Mutating a nanobody against a bacterial SRPBCC family protein

The target, a bacterial SRPBCC family protein: MGSFNVQEPHMRPVFSFVSAAAVFFSASALAQEYVTIDMEIDIDKPAVEVWKKVGDYCGISEWLGLDCEITMGDGGMGSVRSLLGGRILEIMVARTELSYGYTQPAVEGEFYNLYHGFMEARPVTDSTSKMLYTLTLDVSNLPDQAAKDADIERRRGMFTNALRAMKELAETD

The starting nanobody: QVQLQESGGGLVQAGGSLRLSCAASGSIFSAAFMGWYRQAPGKQREFVAISFGRNRYYAGSVKGRFTISRDNAKNTVYLQMNSLEPEDTAVYYCNVDTFPEQYWGQGTQVTVSA

This is the structural model for those sequences.
Amino acid sequence: MGSFNVQEPHMRPVFSFVSAAAVFFSASALAQEYVTIDMEIDIDKPAVEVWKKVGDYCGISEWLGLDCEITMGDGGMGSVRSLLGGRILEIMVARTELSYGYTQPAVEGEFYNLYHGFMEARPVTDSTSKMLYTLTLDVSNLPDQAAKDADIERRRGMFTNALRAMKELAETD
Amino acid sequence: QVQLQESGGGLVQAGGSLRLSCAASGSIFSAAFMGWYRQAPGKQREFVAISFGRNRYYAGSVKGRFTISRDNAKNTVYLQMNSLEPEDTAVYYCNVDTFPEQYWGQGTQVTVSA
């Protein structure tokens, strides 16, 4: 993992002046703290059938309840989905037959947390599967451990509910 | 900023009914998750019901007695509570999650007397 001391020009200034020819600038470095939230649910259907029900890139409107529009691409690799009227943009950056991964782009003036999501329908038997959902993000912008834990548990709850909705969609004919 | 206004709490006899309402301000009421939580004295806040998209989920202790519904045109979520029992006594909180932000109401007291 690479680390950065600065994401773009920022002038969080503590200035130290020396006489004559030297000027020193202080730059703030952000410490990163990446967390991964792994979630899963057992589904009583083959993984291929699950993916047909939940795997479309705007399928998130069904299993997470967010209005969704594809604003770039055809719904495959490199496509952008717009959620909540453009408040959330997600570009697909990984894809297999039964999985995809996505990330949110940096927004000027906001903390960039490297947010990534990944979902996969994984075969277990010929008639059963697991649906996996993983979130990865930097929580270092949050002020203390209690705030970090609360954010993680909020996200876990939200996406566990999404997994329940996926299970219901997949198991209902 | 989303603001939530709960109403409909009060005192009711066991076996009775109450309907809670939570009106949300803002043009983003199409947010994915709206729900109800409750907190009894000396206990942790617990999940009651949630609505997102066409999905509705309930805590086991209230399933069959409580019904969540929403009116997107009025930015309002409802909790119909039937067959109330003394153990349903709690402060009920509305929750709206708009991804990236989560909002909570101030709570409305529900008291069920024996």
């Amino acid at each position: 993992m690479g680390s950065f001391n600065v994401q773009e020009p920022h002038m969080r200034p503590v200035f130290s002046f020396v006489s004559a020819a030297a000027v020193f600038f202080s730059a703030s470095a952000l410490a990163q703290e990446y967390v991964t939230i792994d979630m899963e649910i057992d589904i009583d259907k083959p993984a291929v059938e699950v993916w047909k029900k939940v795997g479309d890139y705007c399928g998130i409107s069904e299993w997470l309840g967010l209005d969704c529009e594809i604003t770039m691409g055809d719904g495959g690799m490199g496509s952008v989905r717009s959620l909540l009227g453009g408040r959330i943009l997600e570009i697909m950056v990984a894809r297999t037959e039964l999985s995809y991964g996505y990330t949110q782009p940096a927004v000027e003036g906001e903390f960039y947390n490297l947010y990534h999501g990944f979902m996969e329908a994984r075969p277990v038997t010929d008639s059963t599967s697991k649906m996996l959902y993983t979130l990865t993000l930097d929580v270092s912008n949050l002020p203390d451990q209690a705030a970090k834990d609360a954010d993680i548990e909020r996200r876990r709850g939200m996406f566990t509910n999404a997994l329940r909705a996926m299970k219901e969609l997949a198991e209902t004919d | 900023q989303v603001q939530l206004q709960e109403s409909g709490g009060g005192l009711v006899q066991a076996g009775g009914s109450l309907r809670l309402s939570c009106a949300a301000s803002g043009s983003i009421f199409s947010a994915a998750f709206m729900g109800w939580y409750r907190q009894a004295p000396g206990k942790q806040r617990e999940f009651v019901a949630i609505s997102f998209g066409r999905n509705r989920y309930y805590a086991g202790s209230v399933k069959g007695r409580f019904t969540i519904s929403r009116d997107n045109a009025k930015n309002t979520v409802y909790l119909q509570m039937n067959s109330l029992e003394p153990e349903d006594t709690a402060v009920y909180y509305c929750n709206v999650d708009t991804f990236p932000e989560q909002y909570w109401g101030q709570g409305t007291q529900v008291t069920v007397s024996a």

The site was largely helical, with the target's hydrophobic Leu64 and Met158 bordered by charged Glu62, Arg154, Arg164 and Glu168. Every structure and binding outcome here was computed, and none was measured. Numbering is sequential along each chain, without an antibody scheme. Mutated residues are the nanobody's, and the partners they touch are the target's. The parent is the best design so far.

1. The first mutant had leucine in place of Tyr57, in CDR2. The tyrosine had packed against Arg164 and Glu168 and hydrogen-bonded to Glu168 and the backbone of Arg164 and Ala165. Predicted binding improved, making this the parent. Leucine lay against all three residues, while the nanobody's Phe47 reached Arg164, its Ile50 reached Asn161, and its Lys63 paired with Glu168. A smaller side chain probably let these neighbours approach.

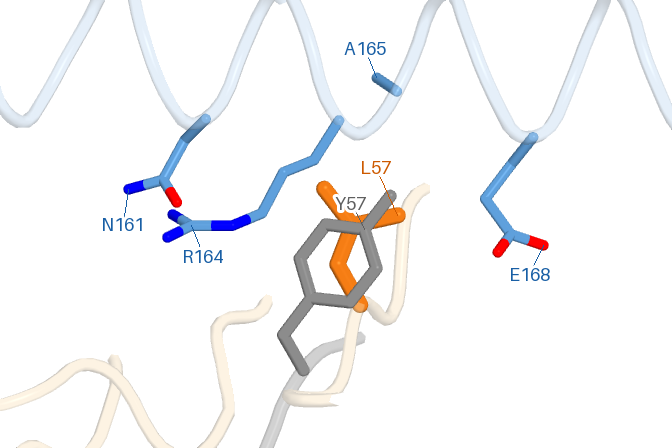
Leucine in place of Tyr57 near Asn161, Arg164, Ala165 and Glu168, with the old side chain gray, the new orange and target residues blue. In every panel, a dashed line is a polar contact in that particular model; the text goes by what most predictions agree on, which may be fewer bonds.

2. Isoleucine replaced Phe52, aspartate Asn55, and valine Pro100. Phe52 had rested on Leu64, Asn161 and Ala165; Asn55 had hydrogen-bonded to the Glu62 backbone, and Pro100's backbone to Arg154. The mutant was predicted to bind worse. Isoleucine touched Trp63 and Leu64, but the other two only grazed the target. Aspartate may have been unwelcome beside acidic Glu62, though no mutation was isolated.

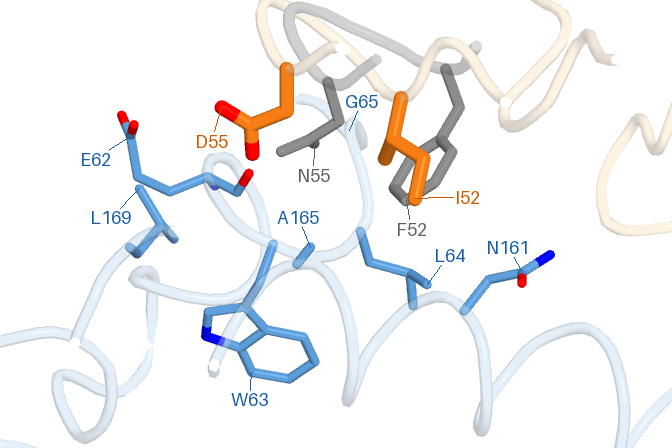
Isoleucine and aspartate in place of Phe52 and Asn55, near Glu62, Leu64 and Ala165.

3. Tryptophan alone went in place of Phe52, enlarging the ring against Leu64, Asn161 and Ala165. Predicted binding was reduced. The nanobody bound differently, with tryptophan hydrogen-bonding to the Leu64 backbone and touching Met158. The indole was presumably too bulky for the original seat.

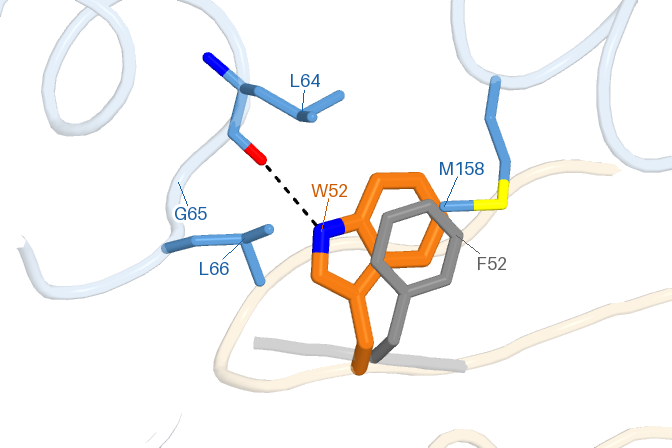
Tryptophan in place of Phe52 near Leu64 and Met158, with the old binder laid onto the new pose.

4. Next came threonine in place of the same Phe52. Predicted binding fell sharply, and no reliable complex emerged. A short, polar side chain probably could not span the surface from Leu64 to Ala165.

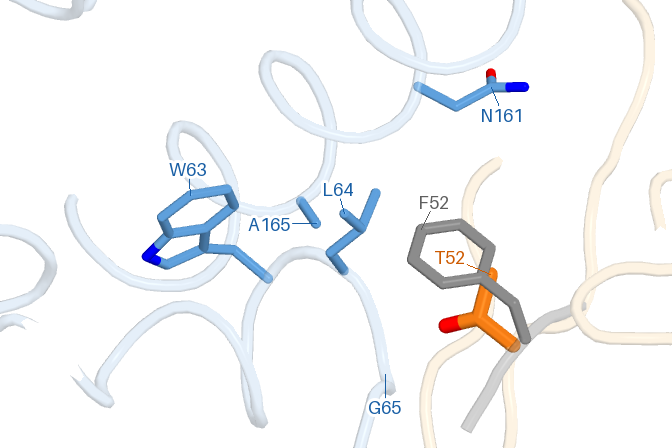
Threonine in place of Phe52 near Leu64, Asn161 and Ala165, laid onto the parent's pose.

5. In CDR3, isoleucine replaced Glu101, which had only brushed Arg154. This mutant was predicted to bind worse. The pose changed, putting isoleucine against Glu110. A negative charge near Arg154 may have helped, but so faint a contact hardly explained the result.

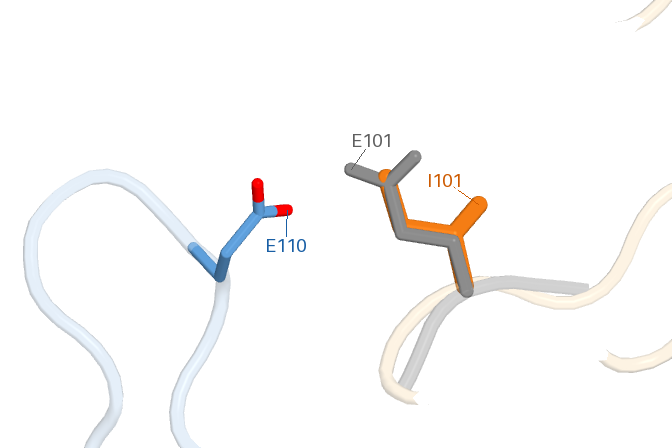
Isoleucine in place of Glu101 near Glu110, with the old binder laid onto the new pose.

6. This mutant combined isoleucine in place of Phe29, glycine in place of Phe33 and aspartate in place of Asn55. Phe29 had touched Arg87, Phe33 had covered Leu64 and Met158, and Asn55 had bonded to the Glu62 backbone. Predicted binding was greatly reduced, with no dependable pose. Removing both CDR1 rings may have cost too much packing, although the aspartate could have contributed.

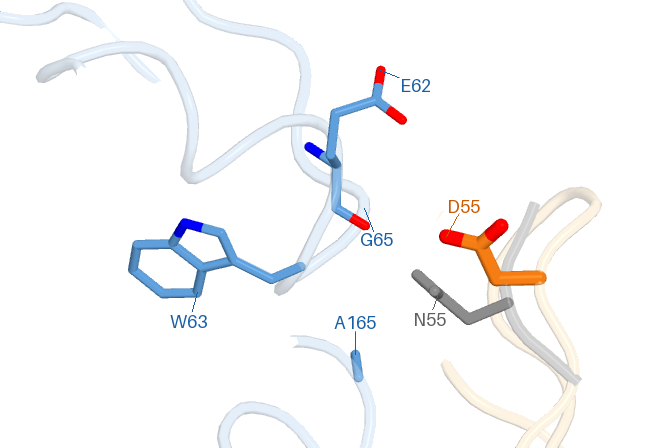
Aspartate in place of Asn55 near Glu62 and Ala165, laid onto the parent's pose.

7. Asparagine replaced Phe29, valine Phe33, and serine Ile50, whose respective partners had been Arg87, the Leu64 and Met158 pair, and Asn161. The mutant was predicted to bind far worse and could not be placed confidently. All three mutations shrank hydrophobic side chains, a plausible cause, but their effects were inseparable.

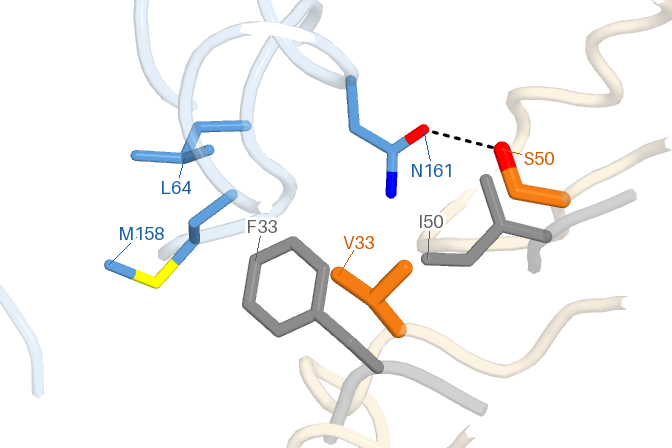
Valine and serine in place of Phe33 and Ile50, near Leu64, Met158 and Asn161.

8. Serine went in place of Asp97, the CDR3 residue salt-bridged to Arg154. Predicted binding dropped steeply, leaving no trustworthy pose. Serine is shorter and uncharged, so the result suggested that this ion pair anchored the loop.

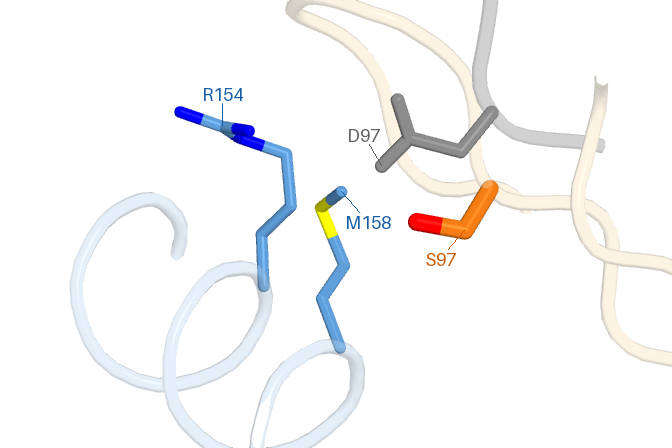
Serine in place of Asp97 near Arg154 and Met158.

9. Arginine replaced Phe33, the ring over Leu64 and Met158. Predicted binding improved, and the mutant became the parent. Arginine kept the Met158 contact and hydrogen-bonded to the Leu64 backbone, although the nanobody's Phe29 left Arg87 and its Phe52 left Ala165. Its long stem apparently supplied the packing while its tip satisfied a backbone carbonyl.

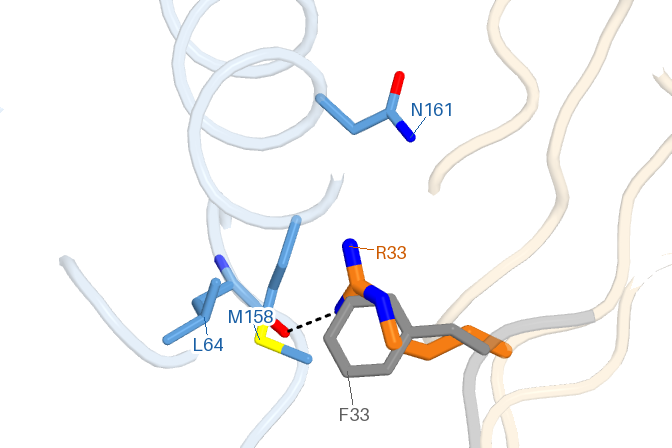
Arginine in place of Phe33 near Leu64, Met158 and Asn161.

10. Alanine was put in place of Arg54, which had formed a salt bridge with Glu62. Predicted binding was essentially unchanged, so the parent stayed. Alanine made no lasting contact. The bridge evidently added little, perhaps because water competed for both charges.

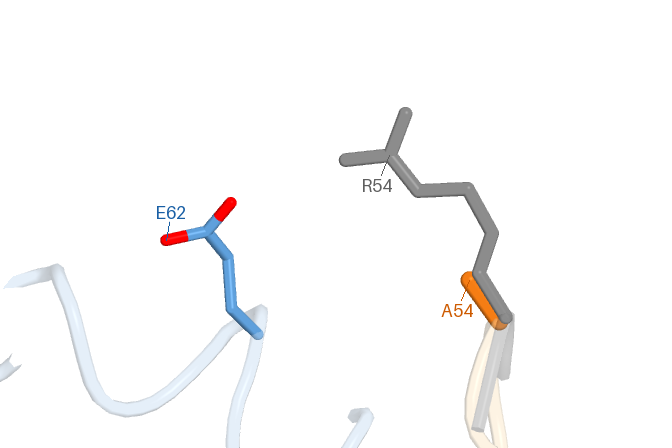
Alanine in place of Arg54 near Glu62.

11. Tyrosine replaced Arg33, glutamine Arg54, and tyrosine Asn55. Arg33 had engaged the Leu64 backbone and Met158, and the other two had bonded to Glu62. A large reduction in predicted binding followed, without a credible pose. Since Arg54 had been dispensable, the tyrosines were likelier causes, though neither was tested alone.

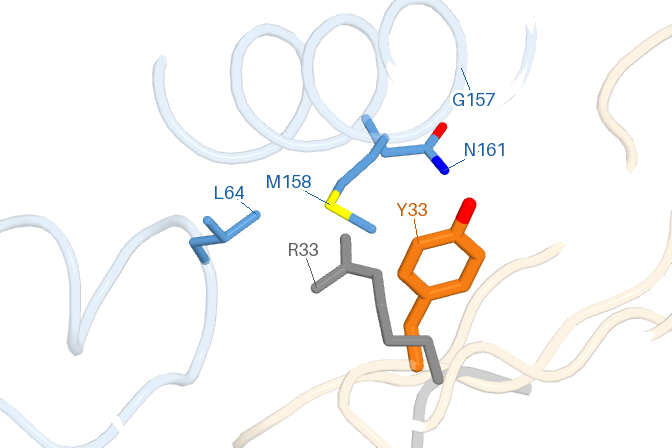
Tyrosine in place of Arg33 near Leu64, Met158 and Asn161.

12. Leucine took the place of Pro100, whose backbone had hydrogen-bonded to Arg154. The mutant was predicted to bind better and was carried forward. Leucine reached Leu84, the nanobody's Phe99 took over the Arg154 bond and touched Leu64, and its Phe47 added Asn161. Valine had made little contact here in mutant 2, so leucine's extra reach may have mattered, along with a freer backbone than proline allowed.

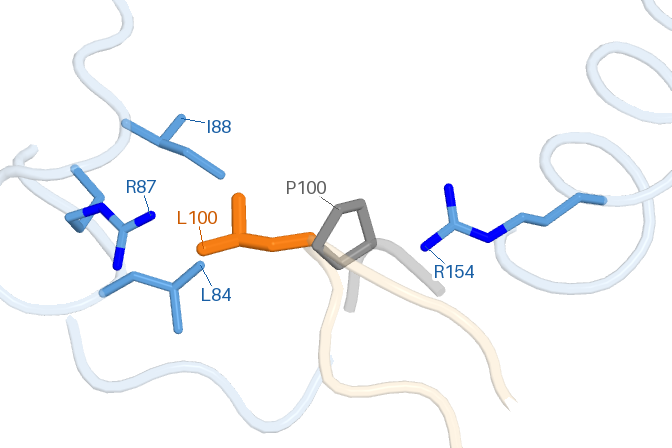
Leucine in place of Pro100 near Leu84, Arg87, Ile88 and Arg154.

13. Lysine replaced Arg54, keeping a positive charge opposite its salt-bridge partner, Glu62. Predicted binding stayed about the same, and the parent was retained. Lysine scarcely met Glu62, again suggesting that the bridge was optional.

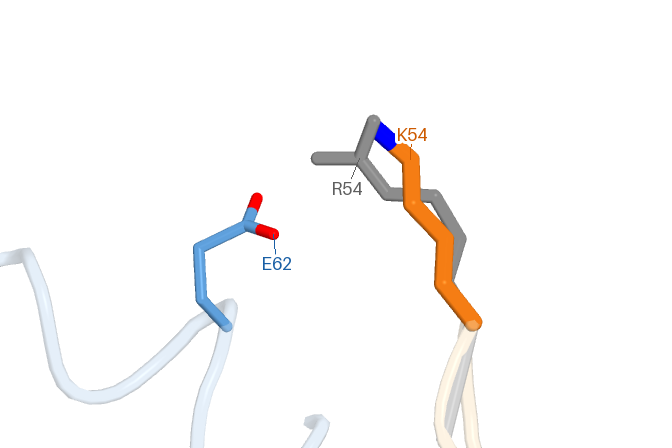
Lysine in place of Arg54 near Glu62.

14. Phenylalanine went in place of Asn55, the hydrogen-bond partner of the Glu62 backbone. With predicted binding effectively unchanged, the mutation was not kept. The ring lay against Glu62, Ala165, Glu168 and Leu169, and the nanobody's Leu57 regained Glu168. However, its Arg33 lost Met158 and its Lys63 lost Glu168, so gains and losses seemed to cancel.

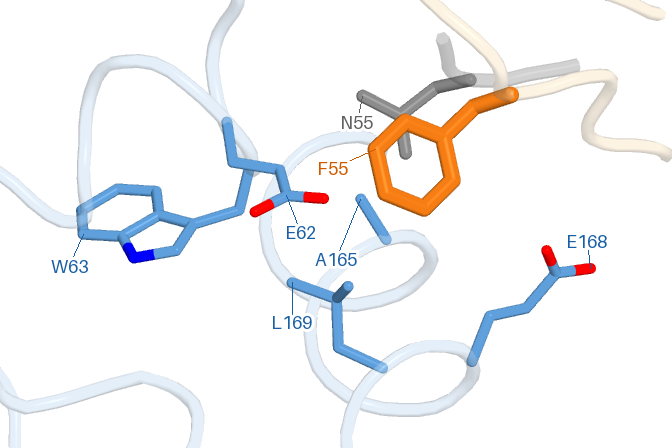
Phenylalanine in place of Asn55 near Glu62, Ala165, Glu168 and Leu169.

15. Serine replaced Phe52, which by now sat against Trp63, Leu64 and Asn161. The mutant was predicted to bind much worse, and its placement was uncertain. Like threonine, serine probably left this hydrophobic surface uncovered.

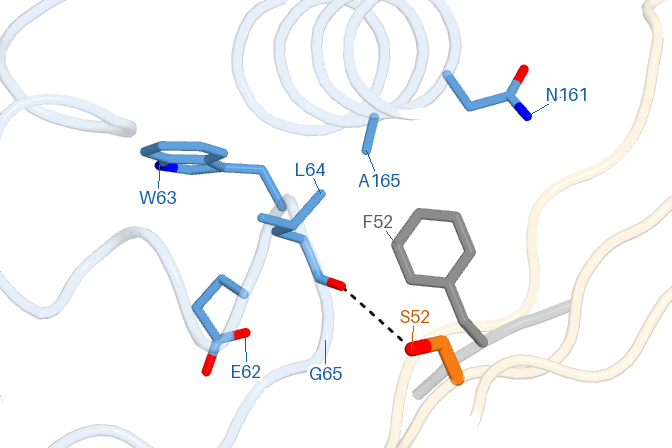
Serine in place of Phe52 near Trp63, Leu64 and Asn161.

16. Lysine replaced Arg54, isoleucine Leu57, and tyrosine Phe99. Arg54 had paired with Glu62, and Leu57 had touched Asn161, Arg164 and Ala165. Phe99 had nestled among Leu64, Leu66, Leu84, Ile88 and Met158, its backbone bonded to Arg154. Predicted binding improved, and all three were kept. Tyrosine retained those contacts except Ile88 and added a hydrogen bond to the Leu64 backbone. Isoleucine held Arg164 and Ala165, lysine had no stable partner, and the nanobody's Phe52 regained Ala165. Lysine alone had been neutral, which pointed to tyrosine, isoleucine or the combination.

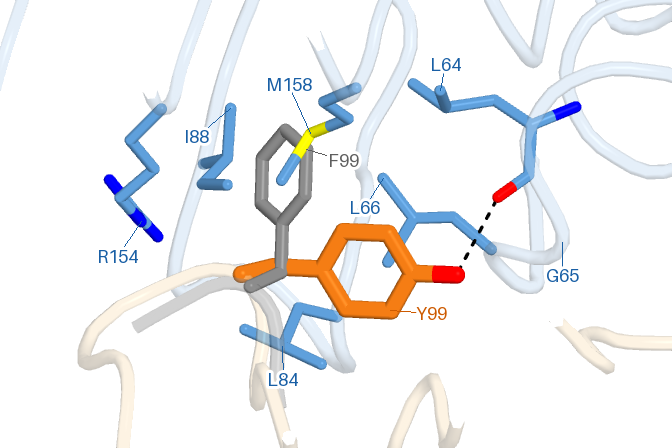
Tyrosine in place of Phe99 near Leu64, Leu66, Leu84, Arg154 and Met158.

Mutant 16 was the best design overall, carrying Arg33, Lys54, Ile57, Tyr99 and Leu100. It had a confidently modelled interface and was predicted to bind far better than the starting nanobody.

Its sequence: QVQLQESGGGLVQAGGSLRLSCAASGSIFSAARMGWYRQAPGKQREFVAISFGKNRIYAGSVKGRFTISRDNAKNTVYLQMNSLEPEDTAVYYCNVDTYLEQYWGQGTQVTVSA

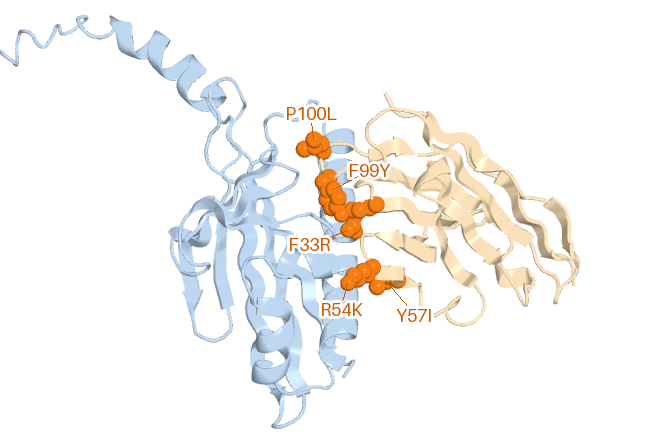
The final complex, with the target pale blue, the binder pale orange and side chains that differ from the start as orange spheres.

The predictions favored a binder that covered the target's hydrophobic patch while satisfying its nearby polar groups. On the nanobody, that meant phenylalanine at 52 against Leu64, Asn161 and Ala165, and aspartate at 97 opposite Arg154. Arginine at 33 and an aromatic ring at 99 both packed against Met158, with Arg33 and Tyr99 also bonding to the Leu64 backbone. Aliphatic side chains suited position 57, against Arg164 and Ala165, and leucine suited position 100, against Leu84. Positions 54 and 55 tolerated the single mutations tried. The predictions argued against shrinking or enlarging Phe52, removing the charge of Asp97, making Glu101 hydrophobic, or stripping several hydrophobic contacts at once.